A binder for this site must cover a greasy helical surface while satisfying the charged side chains around it. The target, a mobilization protein from a Rhodocyclaceae bacterium (possibly a single domain of it), presents valines, isoleucines and a phenylalanine between a glutamate-rich stretch and a group of arginines. All structures here are modelled, so every effect on binding is a prediction and not a measurement.

The target sequence is: MPNHAFTRLQQKRARLESELSALRALEEEEEQRKALIVGRAVLAHAAADPTFRETLDSILSRALSRKRERKLFDLPAPPRPQRAVPAGTAPDGG

The starting design, a 90-residue minibinder, is: MSKREQRQLARVFRKMSAILVRASSNPPEVRRAVREAEELLESGEATAESLRRVARELKSAPIEPDIAQVLAFILYAAAEEIKEADREES

Predicted complex (target, then binder):
């Protein structure tokens, strides 16, 4: 059995770790809220300005490679891996 | 907006600009171009006017014009968030 001083230190450590985790969760929530607000402003501008929308879509299409991220922005799925298609093997007509 | 809140906004801006960095043919120049805005926000001295000034200067940076345009707009959005936060405190 650990002595009672060791047990109190363990309990104090667990409490401090729990409090730190709660503070980090609050900070993350605030940061995510700010990201949502700024992100909504960007998307609202894109909805009002078609040229800006095209610019944003072009940038995201180059920057986002993950299928899930592309789906969030209504981008086409990345092209599936394909073999090089020799002209004599699989021409467009066949 | 407090220094702590501006540092949160700096991290948001950095995450958004990282997407633009990935789209650029010259990522180091994009990172360099956004550094002043990040420093203003991290110091807690950013104002709506200072971020708008940086956004205007960003359009002259040696980066793709389309990337500069989007970064400038993100800075305008951040400037509005600072202005709105200050209004809510008054």

From the binder's first helix, Q8, R11 and K15 meet the charged patch at target E30, E31 and K34, while V12, M16 and L20 make nonpolar contacts. From its fourth helix, I67, V70 and F73 cover the region around target F52 and I59. This design serves as the initial lead.

With R22I, the predicted hold of the binder on the target loosens. The first-helix arginine rests on target A63 and hydrogen-bonds to its backbone. An isoleucine side chain cannot make that bond, which may explain the loss, although the mutant cannot be placed reliably.

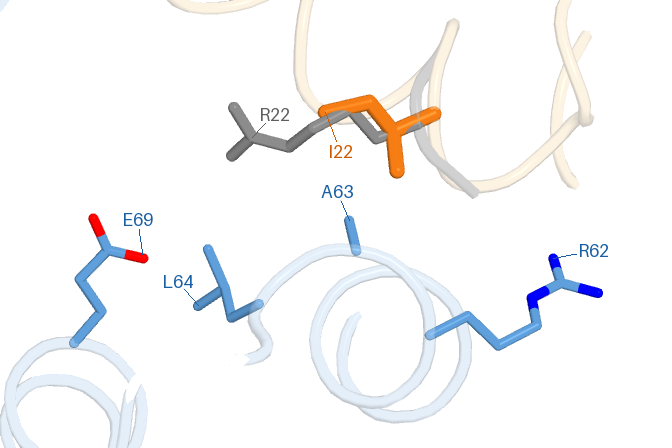
Binder R22I is shown near target R62, A63 and L64, with the old side chain gray, the new one orange and target residues blue. The close-ups each come from a single predicted structure, whose polar contacts are dashed; the text counts only contacts that most of the models share.

If the binder undergoes R11K+I19A+R22M+D66L, its complex is expected to form far less readily. In the current lead, R11 and D66 form salt bridges with target E31 and R62, respectively, while I19 and R22 adjoin target A63. No dependable complex emerges, and the damage cannot be assigned to one mutation.

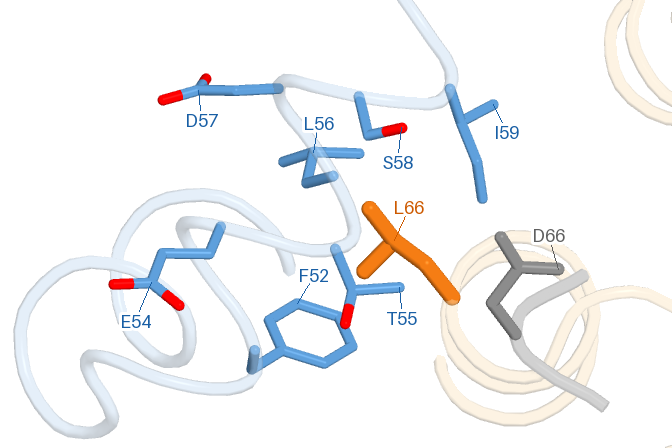
Binder D66L, laid onto the earlier design's pose, is shown near target T55, S58 and I59.

The binder bearing Q8M+L9V+K15R+D66Q is predicted to stick far worse than the current lead. The mutations alter residues that hydrogen-bond to target E30 and K34 (Q8), graze K34 and V38 (L9), and pair with E31 (K15) and R62 (D66). Lost polar pairing is a plausible cause, but the new geometry is uncertain.

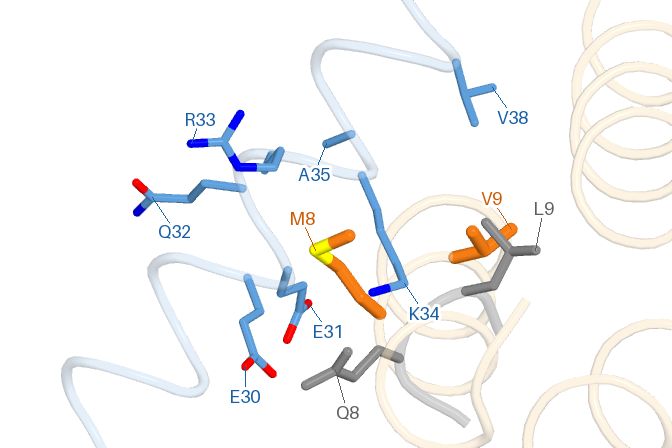
Binder Q8M+L9V, laid onto the earlier design's pose, is shown near target E30, K34 and V38.

With L20A, the modelled grip weakens. Leucine reaches from the first helix to target I59, and alanine is probably too short to cover that branched side chain, though the model does not settle on an arrangement.

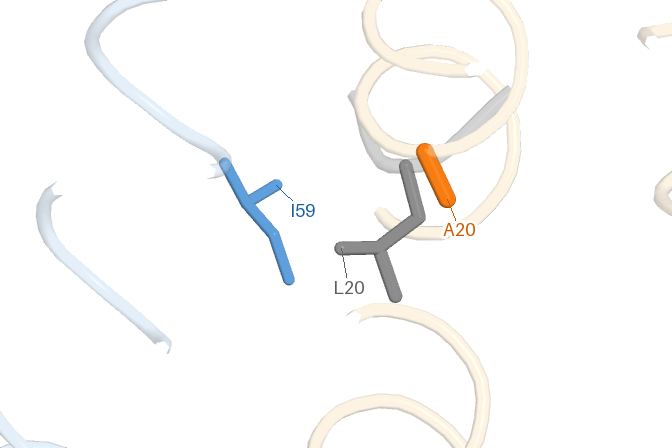
Binder L20A is shown beside target I59.

After R11K alone, the complex is predicted to form less readily. Arginine both lies against target E31 and forms a salt bridge with it. The lysine's contacts are unresolved, but since it keeps the charge, the reach or flat shape of the guanidinium group seems to matter.

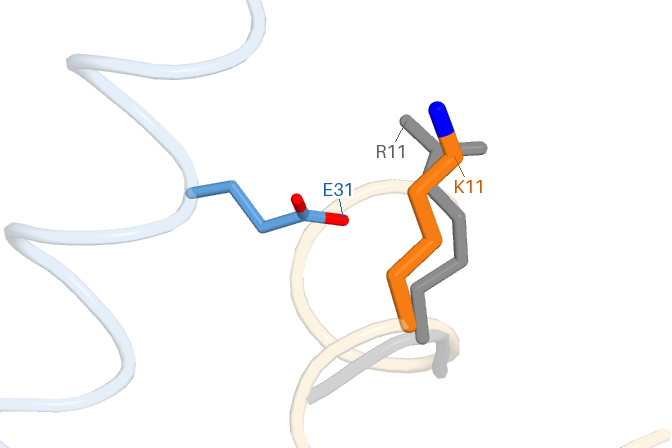
Binder R11K is shown beside target E31.

The Q69L mutant is expected to stick worse than the current lead. Glutamine on the fourth helix leans on target F52, which might seem a natural partner for leucine. Without a trustworthy structure of the mutant complex, the contacts do not explain the result.

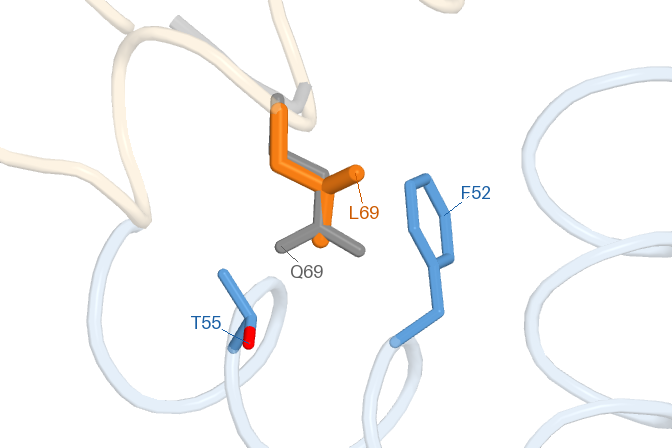
Binder Q69L is shown with target F52 and T55.

With Q8N, the computed hold slackens. Glutamine hydrogen-bonds to target E30 and K34 and lies along the lysine. Asparagine keeps the amide but is one methylene shorter, so it may fail to span these partners; its actual position is unclear.

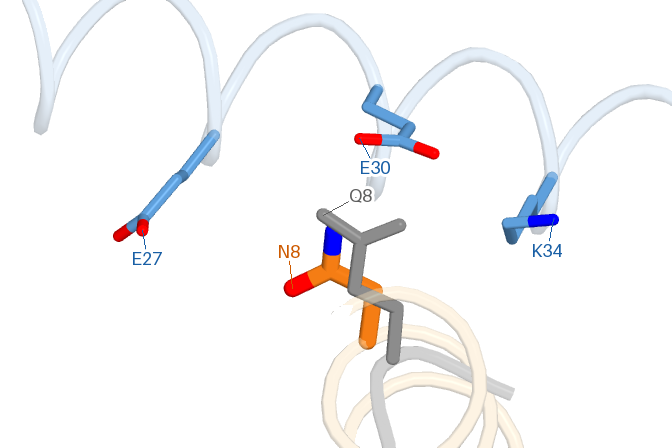
Binder Q8N is shown with target E27, E30 and K34.

If the binder instead undergoes Q8M, the complex is predicted to form far less readily. Methionine offers length but no amide for target E30 and K34. Neither replacement yields a reliable complex, yet together they suggest that this position needs both reach and hydrogen bonding. Q8M could also account for the loss in the earlier combination containing it.

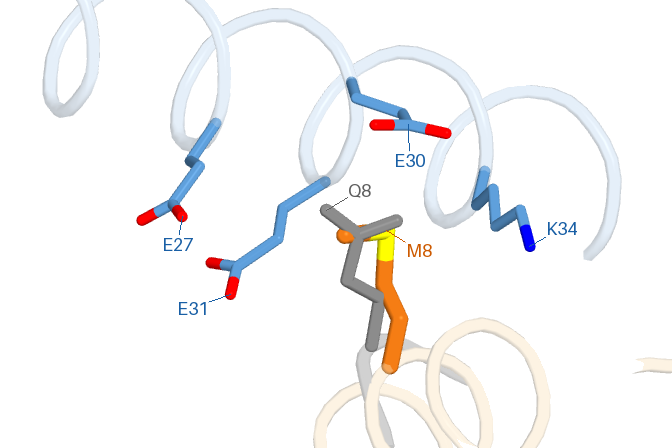
Binder Q8M is shown with target E27, E30, E31 and K34.

The binder bearing R11Y is computed to stick far worse than the current lead. Tyrosine cannot form the salt bridge to target E31, and the binding mode becomes uncertain. Given the milder loss with lysine, positive charge appears to supply part of what arginine offers here.

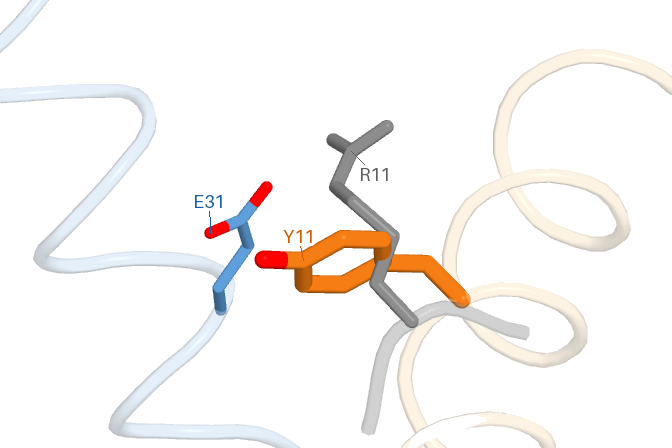
Binder R11Y is shown beside target E31.

With E36P, the predicted hold tightens, and this mutant becomes the current lead. Neither side chain at this second-helix position steadily touches the target. Elsewhere, binder E5 and L9 settle against target K34, while binder V12 leaves target E31. Proline restricts the backbone and may adjust how the helices sit, but any benefit appears to be indirect.

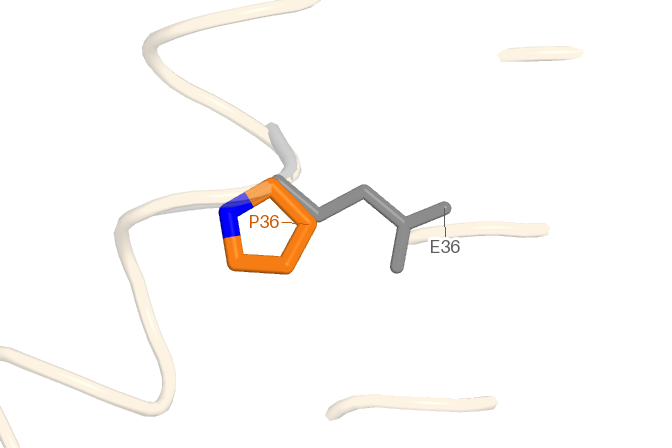
Binder E36P is shown with no target residue close enough to draw.

If the new lead undergoes I19K+Q69E+A77S+E81R, its complex is expected to form far less readily. Binder E81 rests on target I37, and the other original residues brush a mostly nonpolar surface that includes target V38, F52 and L60. New or reversed charges and an added hydroxyl may suit this surface poorly, but the mutant's contacts are unknown and the effects cannot be separated.

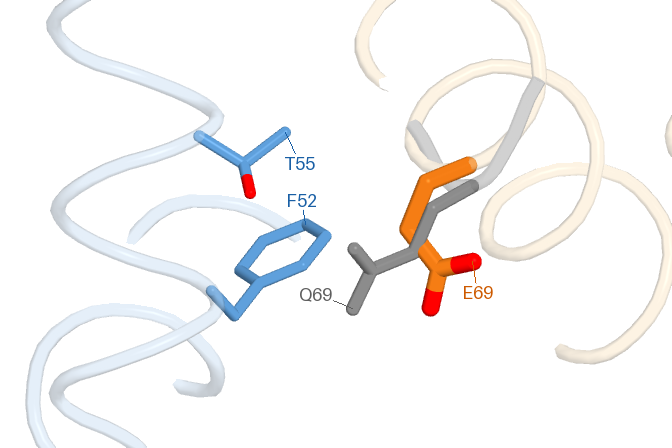
Binder Q69E is shown with target F52 and T55.

The binder bearing A77V is predicted to stick better than the current lead. Alanine on the fourth helix only skims target V38 and A41, whereas valine sits against both. Its extra methyl groups probably fill a small hydrophobic gap. A77V is carried forward with E36P.

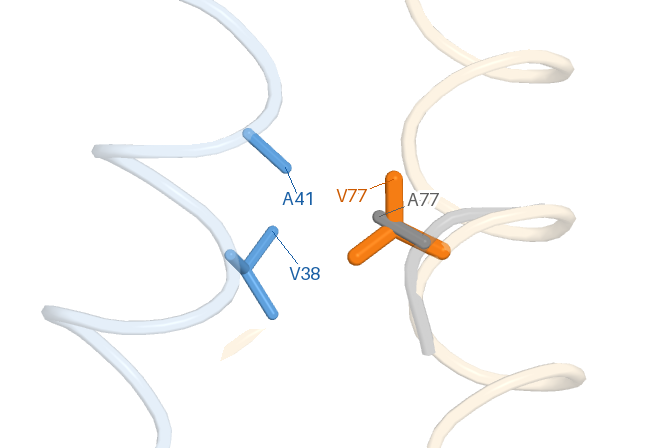
Binder A77V is shown with target V38 and A41.

With I19L+D66M+I67M+F73L, the modelled hold loosens greatly. In the lead, D66 and I67 touch target I59, D66 pairs with target R62, and F73 nestles among target A41, V42, H45 and F52. Loss of the ring or the charge could contribute, but no secure placement is available to distinguish them.

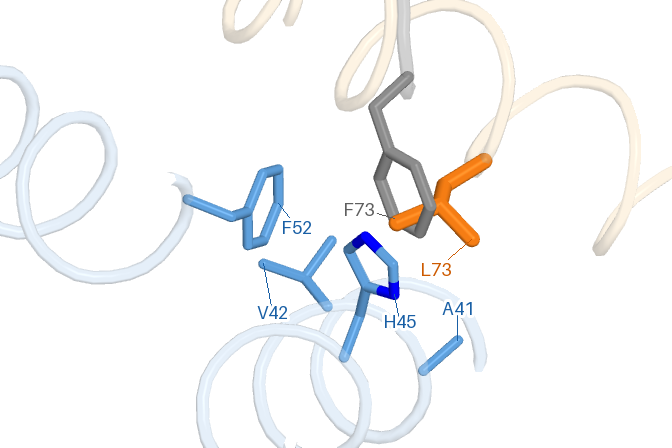
Binder F73L is shown with target A41, V42, H45 and F52.

After S25G, the complex is predicted to form about as readily as before, and the mutation is not kept. Neither loop residue makes a lasting target contact. Binder D66 shifts from target I59 to T55, and binder E64 takes over its salt bridge to target R62, an exchange that may roughly balance out.

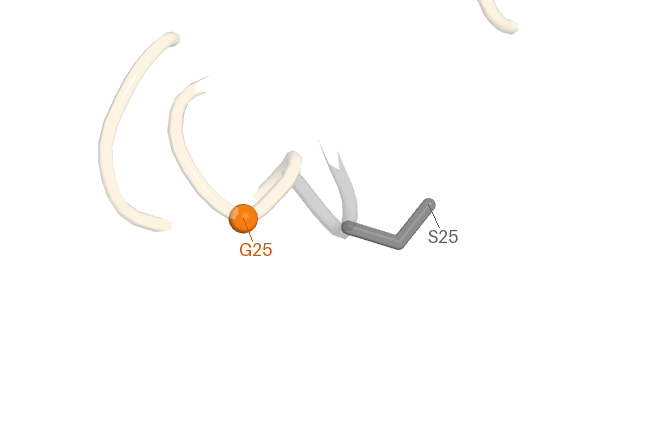
Binder S25G is shown with no target residue near enough to include.

The M16G+L20F+F73I+E81M mutant is expected to stick far worse than the current lead. The original residues cover target V38, I59, the pocket beside F52, and I37, respectively. Glycine removes a side chain and tends to destabilize helices, while the other mutations reshape the binding face. Any of them might be responsible, and the resulting complex is poorly defined.

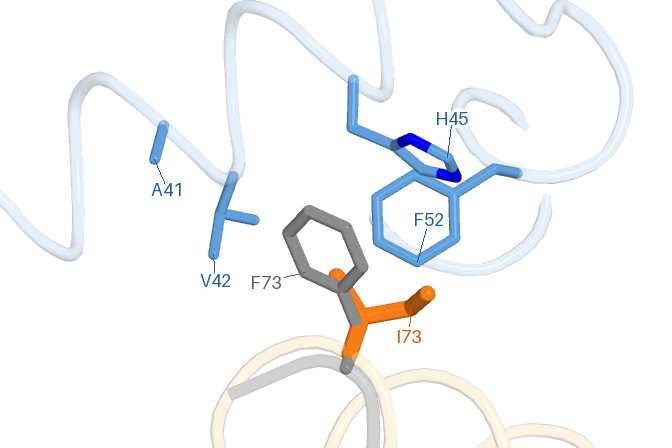
Binder F73I is shown with target A41, V42, H45 and F52.

With Q8E+R11E+M16F+F73A, the predicted grip weakens sharply. Glutamates replace the partners of target E30 and E31, inviting repulsion, and alanine removes the ring that meets target H45 and F52. These are inferences without a dependable structure, and the effect of M16F beside target V38 cannot be read separately.

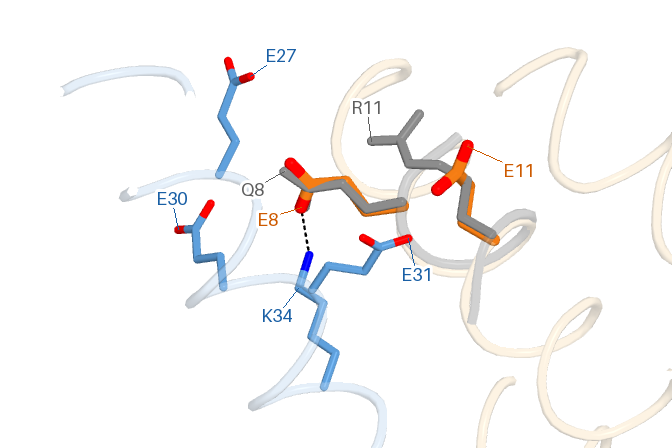
Binder Q8E+R11E is shown with target E27, E30, E31 and K34.

If the binder undergoes M16F+P28D+Y76R+A78I, its complex is predicted to form more readily, and all these mutations enter the lead. Where methionine touches target V38, phenylalanine covers both V38 and G39, whose lack of a side chain plausibly leaves room for a ring. Binder I78 now grazes target V38 and binder I74 settles on it, while binder E5 loses target K34. Positions 28 and 76 have no steady target contact before or after. Fuller coverage around V38 is a reasonable explanation, though no mutation is tested alone.

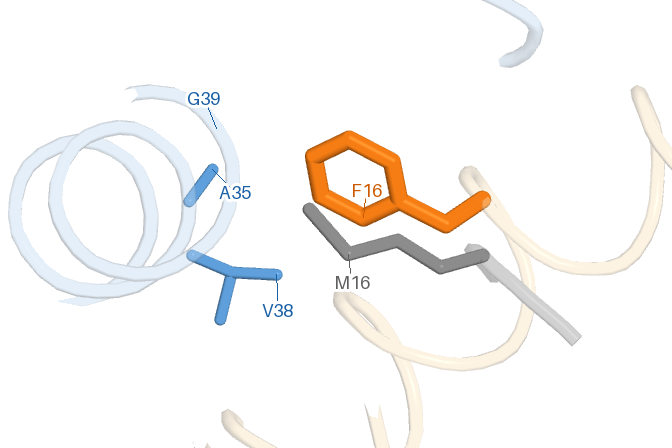
Binder M16F is shown with target A35, V38 and G39.

The binder bearing V12F+R22L+A23W+E81F is computed to stick far worse than the current lead. Binder V12 fits against target K34, A35 and V38, while binder A23 lies on target I59 and A63 and makes backbone hydrogen bonds with target R62 and R66. Large rings may crowd these sites, but the residues meeting target A63 (R22) and I37 (E81) also change, and the mutant cannot be positioned with confidence.

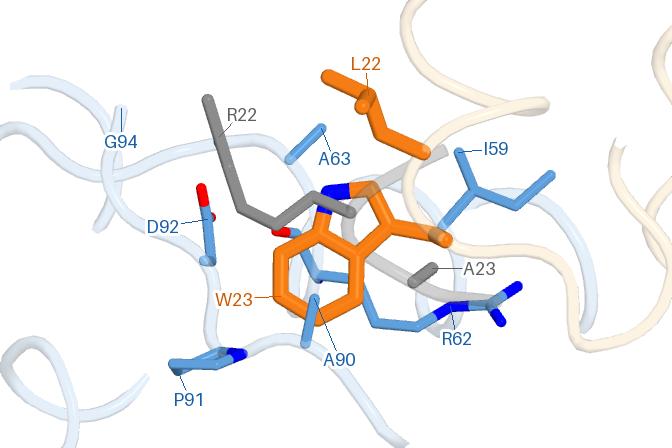
Binder R22L+A23W is shown near target I59, R62 and A63.

The best design overall carries M16F+P28D+E36P+Y76R+A77V+A78I. It is predicted to bind far better than the starting design, and its interface is modelled with confidence.

Its sequence is: MSKREQRQLARVFRKFSAILVRASSNPDEVRRAVRPAEELLESGEATAESLRRVARELKSAPIEPDIAQVLAFILRVIAEEIKEADREES

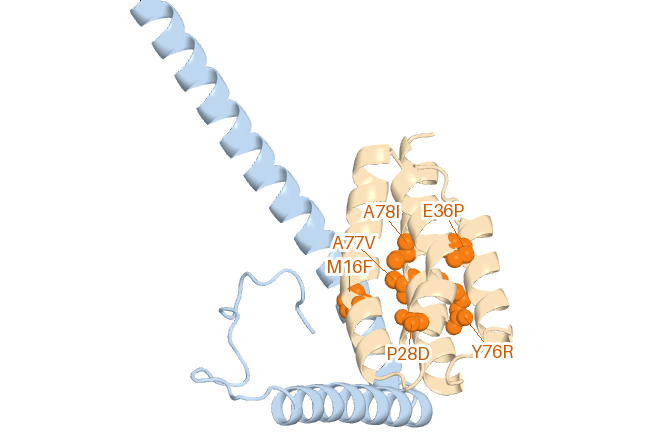
The whole final complex is shown with the target pale blue, the binder pale orange and side chains that differ from the start as orange spheres.

The predictions favor a binder that combines precise polar pairing with close hydrophobic coverage. At target E30, E31 and K34, they prefer glutamine at binder position 8 and arginine at 11, accompanied by the salt bridge from K15. Around target V38, they favor valine over alanine at 77 and accommodate phenylalanine at 16, alongside binder I74. Binder F73 occupies the pocket beside target F52, and binder L20, I67 and V70 cover target I59. Arginine at binder position 22 and glutamine at 69 are worth retaining, as is proline at 36, away from the interface.

The changes to avoid are shortening the side chains at binder positions 8, 11 or 20, and removing the amide at 8 or the charge at 11. On the weaker evidence of combined mutations, the predictions also disfavor acids facing the target's glutamates, loss of the ring at 73, and bulky aromatics at 12 and 23.